The target was an HNH domain-containing protein from Comamonas, possibly a single domain of it.

Target sequence: MYPLQTLRKSAFKAQNGCCFYCSLPMWENNDQAAFACRFKIPKKLTPWCQSTAEHLRAQQDGGKDVRENIAAACRFCNTKRHQGRTDRAPSPEQYRARIQRLVAQGKWHPALPALTASGWPSPMRLTHRR

Starting nanobody, numbered sequentially along the chain: QVQLQESGGGLVQAGGSLRLSCAAAGRTFLIHLMGWFRQAPGKEREFVGTMILVLGRAYYADSVKGRFIISRDNAKNTVYLQMNSLKPEDTAVYYCAASTKLSSLPEDYDYWGQGTQVTVSS

A model of the two together, with the target as the first chain:
């Protein structure tokens, strides 16, 4: 059995530091202050951007602490998924599709306005020319 | 970990329209950009446009801006390229590409489709 923190860190690396659900950047470990500075995010909002271990199949439904069941999700997405109704919980894919649609409308994540104001994401501003 | 399949290529007269599709399968949560490149015979592969999937925001090469439109269907993990006002110089093999990074550099596109031929006759 792997520690849940180890599984989270592995998922975080595989996902290039972006949330499984909303695709926004996350921070982990002791990088909170650097993250807030880089993205111009108010310090009070950065806890919502913290990487957490997300069980794709919930533990109460028999989900195990194994690599294939653990994704890295920001605290906001993880918290909201587990605070809703439990009698008709959407699949991880359905939940992700809903969140992606809301984020595309400029909604959902509290840090999204600050992130976009800081210029994230900026794929056209690359200096690697040949 | 991610597979891309293009469709919708073909022959069309100048001034016409064509719509390409790119379906993504596999671990699609890893990709952050889906876009299009093209390669004409004897030329290097050239950027056409890309979409930042999370924001639904598209960016285009100057040569196609205003004529080509990228859109997506989140439910199907599919990105489209609507090509309007086609010109003979748009003739090329069109490739769908996806990146796991928020970068527009061609070398940062990790996944590529097999390509679909678009031919614009004069």
């Amino acid at each position: 059995m792997y520690p849940l923190q180890t599984l989270r860190k592995s998922a975080f690396k595989a996902q290039n530091g972006c949330c499984f659900y909303c695709s926004l950047p996350m921070w982990e470990n002791n990088d909170q202050a650097a993250f807030a500075c880089r993205f111009k995010i108010p310090k009070k909002l950065t806890p919502w951007c913290q990487s957490t271990a997300e069980h794709l199949r919930a533990q109460q439904d028999g989900g195990k602490d194994v690599r294939e069941n653990i994704a890295a999700a920001c605290r906001f997405c993880n918290t909201k998924r587990h605070q809703g109704r439990t009698d008709r919980a959407p699949s991880p894919e359905q939940y992700r599709a809903r969140i992606q649609r809301l984020v595309a409308q400029g909604k959902w994540h509290p840090a999204l306005p600050a992130l976009t104001a800081s210029g994230w994401p900026s794929p056209m501003r690359l200096t690697h020319r040949r | 970990q991610v597979q891309l399949q293009e469709s919708g290529g073909g022959l069309v007269q100048a001034g016409g329209s064509l719509r390409l599709s790119c379906a993504a399968a596999g671990r699609t949560f890893l990709i952050h950009l889906m876009g299009w490149f093209r390669q004409a015979p004897g030329k290097e592969r050239e950027f056409v446009g890309t979409m930042i999937l999370v924001l639904g925001r598209a960016y285009y090469a100057d040569s196609v801006k205003g004529r080509f439109i990228i859109s997506r269907d989140n439910a199907k993990n599919t990105v489209y390229l609507q090509m309007n006002s086609l010109k003979p110089e748009d003739t090329a093999v069109y490739y769908c590409a996806a990146s796991t990074k928020l970068s527009s550099l061609p070398e940062d596109y990790d996944y590529w489709g097999q390509g679909t031929q678009v031919t614009v006759s004069s």

All structures and effects on binding below were computational judgments of a predicted interface, not measurements.

The first mutant combined p.His32Glu in CDR1 with p.Tyr59Ser in CDR2, and was predicted to be far less sticky toward the target. Binder His32 had rested against target Cys18, and binder Tyr59 against target Pro123. With both rings gone, the complex could not be modelled reliably, and neither change could be blamed individually. The starting design remained the parent, the best design so far.

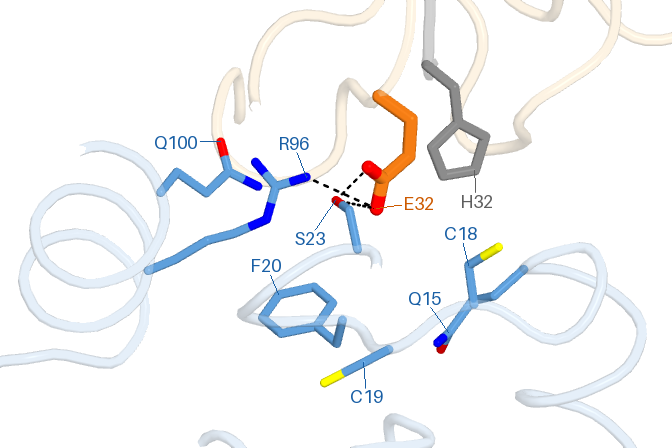
The site of p.His32Glu near target Gln15, Cys18 and Ser23, with the old side chain gray, the new one orange and target residues blue. Each close-up shows one of several predicted models, with close polar atoms joined by dashes; the text counts only contacts that most of the models share.

The p.Leu102Lys mutant, in CDR3, looked like a large step backward in predicted binding. The leucine had lain against target Trp120, whereas the lysine gave no dependable binding mode. A charge probably suited this hydrophobic spot poorly.

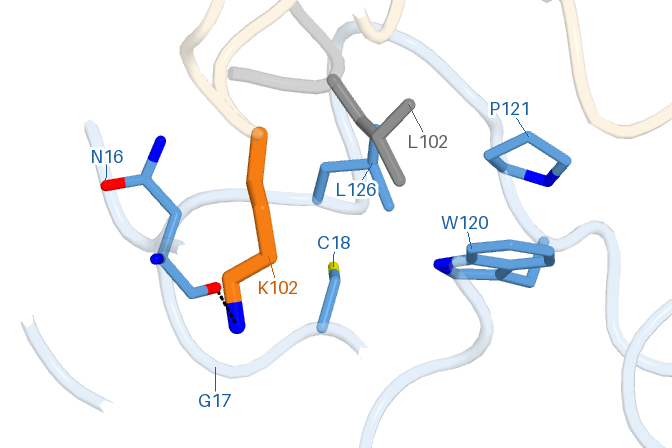
The site of p.Leu102Lys near target Cys18, Trp120 and Pro121.

The p.Tyr59Ala variant showed essentially unchanged predicted binding, so the parent stayed. The tyrosine's contact with target Pro123 gave way to a faint one with Met124. The ring thus seemed dispensable, which cast suspicion on Glu32 in the first mutant, although serine at 59 was not tested alone.

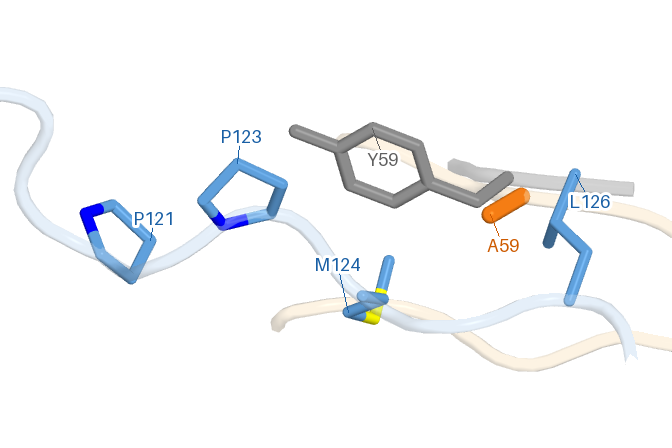
The site of p.Tyr59Ala near target Pro123 and Met124.

When p.Leu30Tyr in CDR1 and p.Ser103Val in CDR3 were introduced together, predicted binding declined. Binder Leu30 had only grazed target Ala14 and Gln15, and binder Ser103 had no consistent partner. The mutant could not be placed with confidence, and those sparse contacts did not explain why.

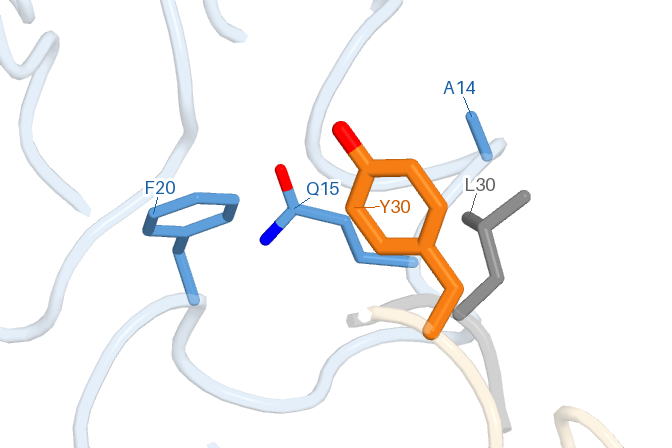
The site of p.Leu30Tyr near target Ala14, Gln15 and Phe20.

For p.His32Asp with p.Ser103Thr, computed binding was much lower, and no reliable arrangement emerged. Of the two original residues, only His32 had a steady target partner, Cys18. Both mutants with an acid at 32 had now fared badly, suggesting that negative charge was unwelcome there, though each carried a second change.

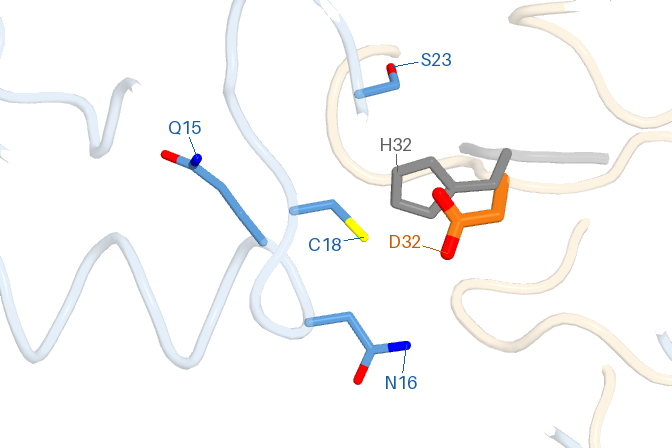
The site of p.His32Asp near target Gln15, Asn16, Cys18 and Ser23.

In CDR1, p.Phe29Leu rendered the binder far less sticky in the prediction. The phenylalanine had packed against target Gln15, Phe20 and Arg96, while the leucine left the binder's position uncertain. A flat aromatic ring can pair with another ring and lie along glutamine and arginine side chains, which a smaller, branched group probably could not match.

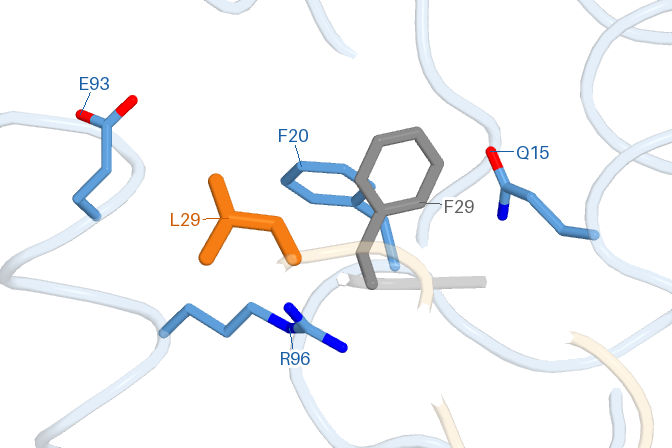
The site of p.Phe29Leu near target Gln15, Phe20 and Arg96.

The CDR3 mutant p.Leu105Lys looked like a wash in the model and was not kept. A glancing contact with target Leu126 became an equally light one with Thr127. Unlike position 102, this position tolerated lysine, perhaps because the charge could stay in water at the interface's edge.

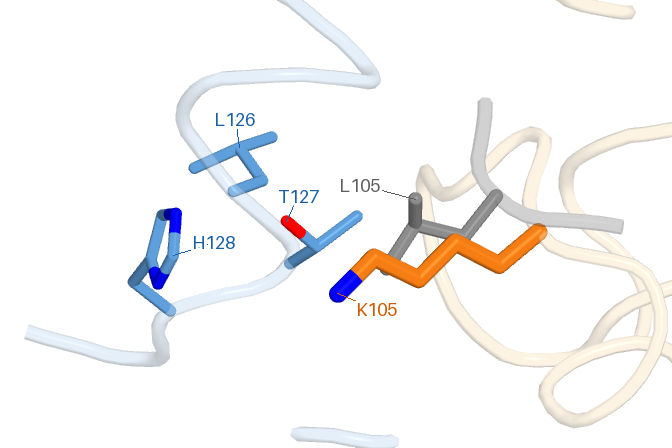
The site of p.Leu105Lys near target Leu126, Thr127 and His128.

The p.Gly56Val variant, in CDR2, showed improved predicted binding and became the parent. Glycine had made no steady contact, whereas valine just reached Ala104 on a target helix. That small hydrophobic contact may have helped, as may the stiffening of a loop that lost a flexible glycine.

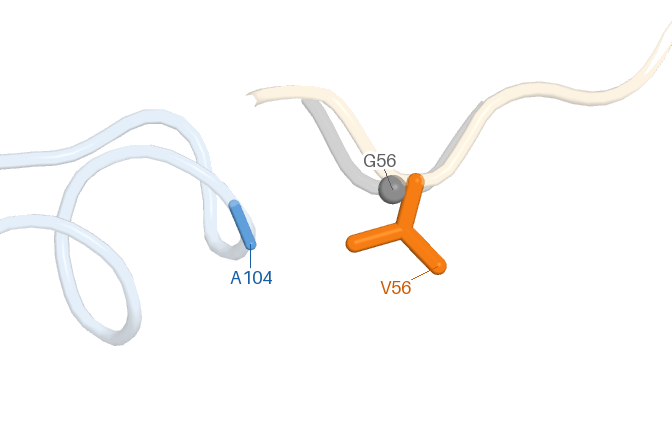
The site of p.Gly56Val near target Ala104.

When p.Leu30Ser was introduced into this new parent, predicted binding fell. Here the leucine had packed against target Gln15, but the serine found no lasting partner. It was probably too short to cover the same surface.

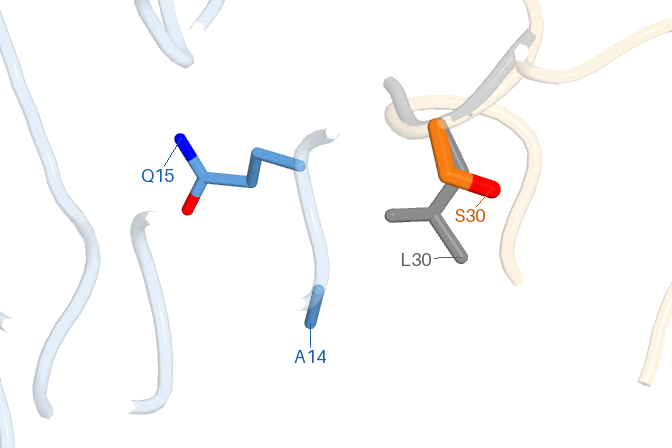
The site of p.Leu30Ser near target Ala14 and Gln15.

For p.His32Lys, computed binding was about level, and the parent was retained. The lysine kept the contact with target Cys18 and added a hydrogen bond to the backbone of target Gln15. Elsewhere, binder Leu33 and Ile52 gained contact with target Met124, while binder Val54 exchanged target Val103 for Trp120. Lysine can donate a hydrogen bond to a backbone carbonyl, which might have repelled the earlier acids, yet the added contacts brought no net benefit.

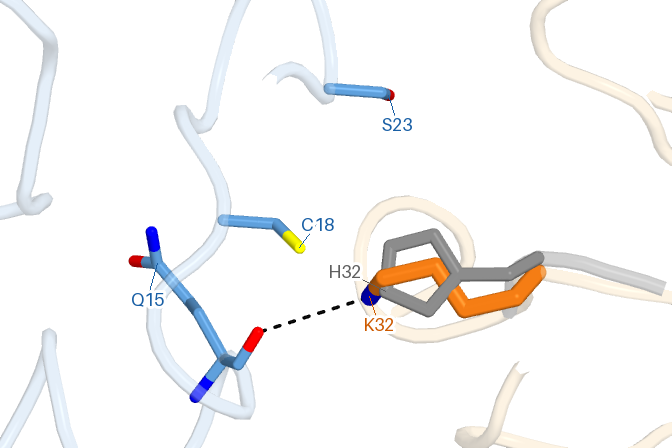
The site of p.His32Lys near target Gln15, Cys18 and Ser23.

Together, p.Thr50Met and p.Ile52Arg in CDR2 left the binder much less sticky by prediction. Binder Thr50 had no regular partner, but Ile52 had leaned on target Pro121. The mutant had no trustworthy binding mode. A long, charged arginine plausibly suited the proline surface poorly, although the larger methionine could also have interfered.

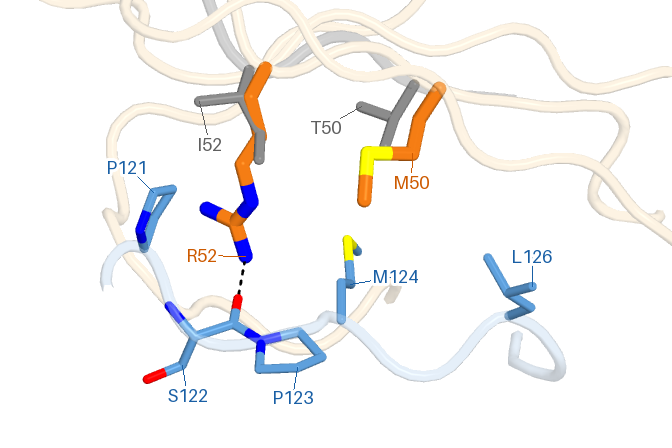
The sites of p.Ile52Arg and p.Thr50Met near target Pro121, Pro123 and Met124.

The p.Phe29Leu mutant, now made on the Val56 parent, again looked like a major predicted setback. This time the binder settled in a shifted position. Leu29 lost target Gln15, kept Phe20 and Arg96, reached Glu93 and formed a backbone hydrogen bond with Arg96. Binder Leu30 gained target Phe20, and binder His32 left target Cys18 to pack and hydrogen-bond with Ser23. These new contacts apparently could not replace the original fit.

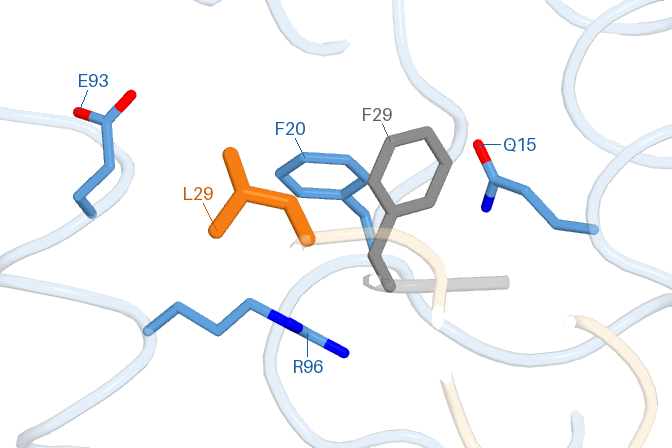
The site of p.Phe29Leu near target Gln15, Phe20, Glu93 and Arg96.

The p.Phe29Ile variant showed sharply reduced predicted binding. Isoleucine also kept target Phe20 and Arg96, formed a backbone hydrogen bond with the latter, and lost Gln15. Hydrophobicity alone therefore seemed insufficient without the ring's shape and reach.

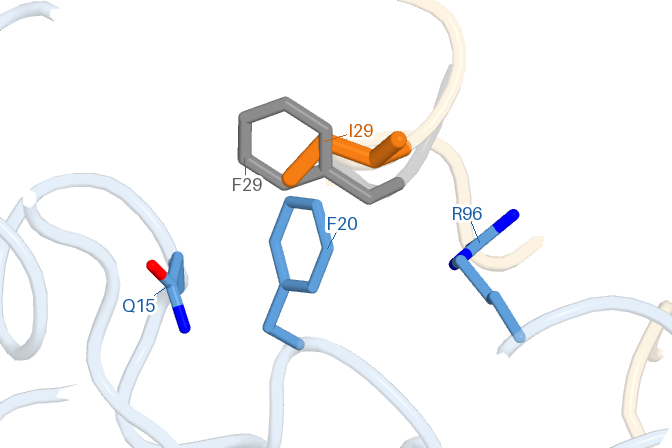
The site of p.Phe29Ile near target Gln15, Phe20 and Arg96.

When p.Tyr59His and p.Leu102Pro were introduced, predicted binding improved, and this mutant became the parent, with Val56 retained. Binder His59 packed on target Pro123, which the tyrosine had only brushed in the previous parent. Binder Pro102 lay against target Cys18 and Trp120, where the leucine had been contacting Pro121. Binder His32, Val54 and Leu55 also gained contacts with target Ser23, Trp120 and Thr116, respectively. Proline packs well against aromatic rings and may have steadied CDR3, but the credit could not be divided between the two changes.

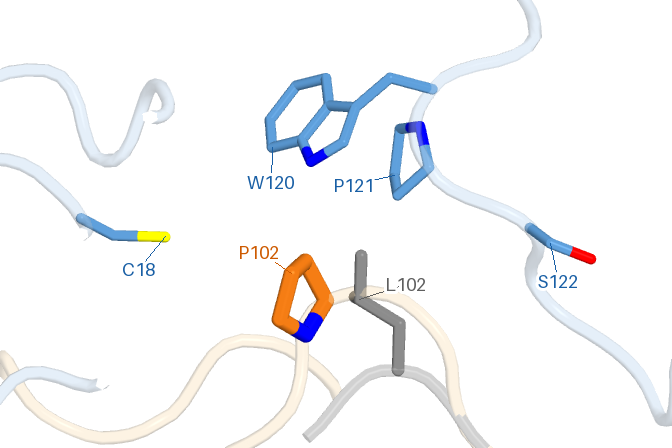
The site of p.Leu102Pro near target Cys18, Trp120 and Pro121.

For p.Phe29Met with p.Leu30Gln, computed binding was far lower. Both original residues had touched target Gln15, with Phe29 also covering Phe20 and Arg96, and the mutant could not be positioned reliably. Losing the ring was a plausible cause, given the earlier mutants, but Leu30 had also been sensitive to replacement.

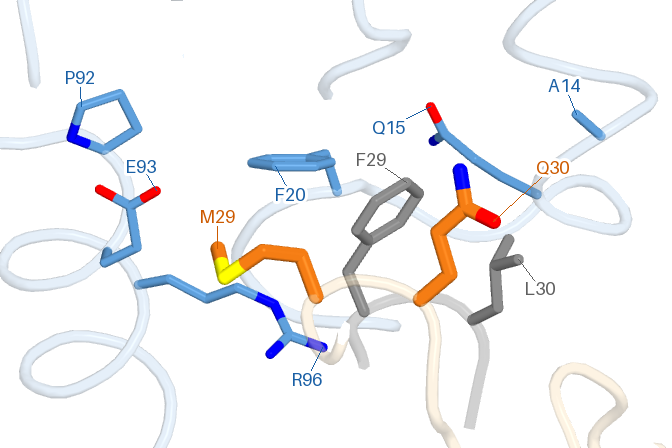
The sites of p.Phe29Met and p.Leu30Gln near target Gln15, Phe20 and Arg96.

In CDR2, p.Leu55Asp was predicted to make the binder far less sticky. The leucine had rested on target Thr116, and the aspartate yielded no convincing complex. The surrounding target residues, including Leu112 and Trp120, were largely nonpolar and probably offered little compensation for stripping water from a carboxylate.

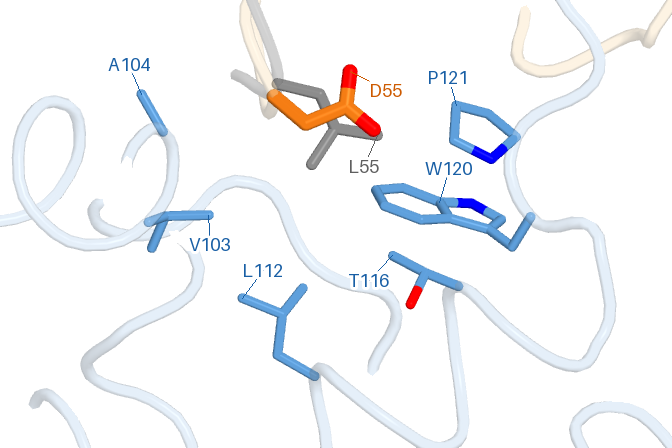
The p.Leu55Asp mutant laid onto the parent's pose, near target Leu112, Thr116, Trp120 and Pro121.

On the parent carrying His59 and Pro102, the p.Phe29Leu mutant once more looked like a large step backward in the model. The leucine held target Phe20 and Arg96 but lost Gln15, and the binder shifted. Binder Phe37, Thr50 and Tyr109 picked up target Leu126, Pro123 and Met124, respectively. The improvements in the other loops had evidently not made the ring expendable.

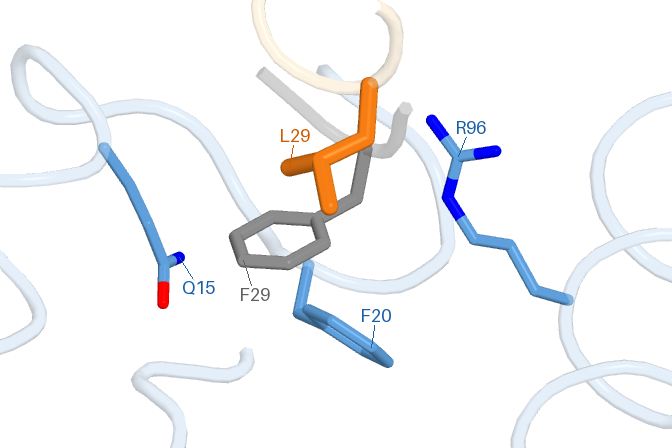
The site of p.Phe29Leu near target Gln15, Phe20 and Arg96.

The p.His32Tyr variant showed greatly reduced predicted binding. The histidine had sat against target Cys18 and Ser23, whereas the tyrosine contacted Trp120 and Pro121. Binder Phe29 lost target Arg96, binder Val54 lost target Trp120, and binder Leu55 lost target Thr116. The larger ring probably did not fit where histidine and the flexible lysine had, and so disturbed both CDR1 and CDR2.

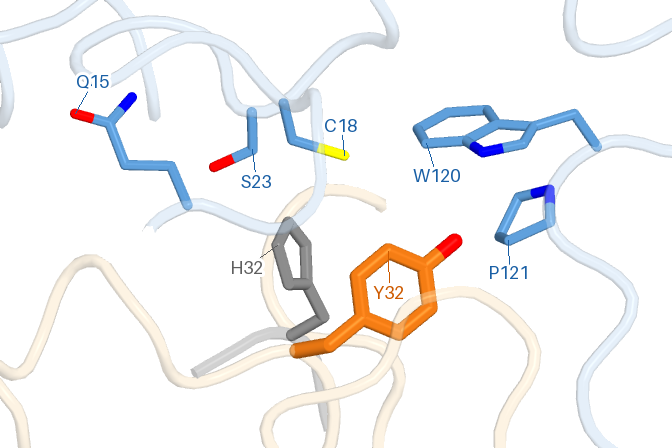
The site of p.His32Tyr near target Cys18, Ser23, Trp120 and Pro121.

The best design overall carried p.Gly56Val, p.Tyr59His and p.Leu102Pro. It was predicted to bind far better than the starting nanobody, although its interface was modelled with only moderate confidence.

Final sequence: QVQLQESGGGLVQAGGSLRLSCAAAGRTFLIHLMGWFRQAPGKEREFVGTMILVLVRAHYADSVKGRFIISRDNAKNTVYLQMNSLKPEDTAVYYCAASTKPSSLPEDYDYWGQGTQVTVSS

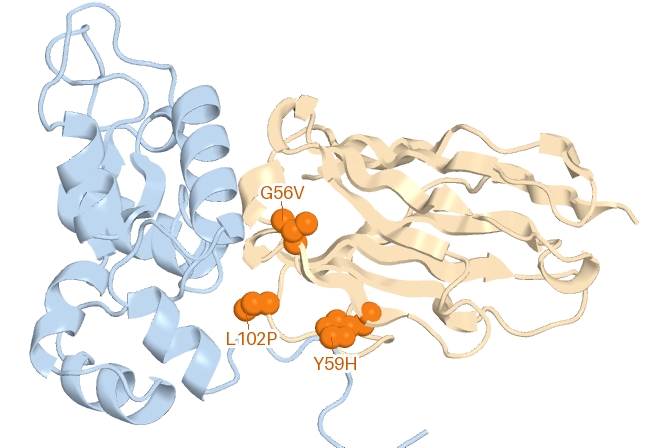
The whole final complex, with the target pale blue, the binder pale orange and the side chains that differ from the start as orange spheres.

For this target, the predictions favored phenylalanine at binder position 29, against target Gln15, Phe20 and Arg96, supported by leucine at 30. At binder position 32, beside target Cys18, they accepted histidine or lysine. In CDR2 they favored nonpolar side chains: Ile52 on target Pro121 and Pro123, Val54 on target Ser23, Gln100, Val103 and Trp120, Leu55 on target Thr116, and Val56 on target Ala104. In CDR3 they favored Pro102 against target Cys18 and Trp120, tested only together with binder His59 against target Pro123. Binder Thr100 hydrogen-bonded to target Asn16, but neither it nor Val54 was varied. Binder positions 59 and 105 tolerated alanine and lysine, respectively.

The predictions argued against aliphatic replacements at binder position 29, serine at 30, tyrosine at 32, aspartate at 55 and lysine at 102. Less certainly, because other changes accompanied them, they also disfavored acids at 32 and arginine at 52.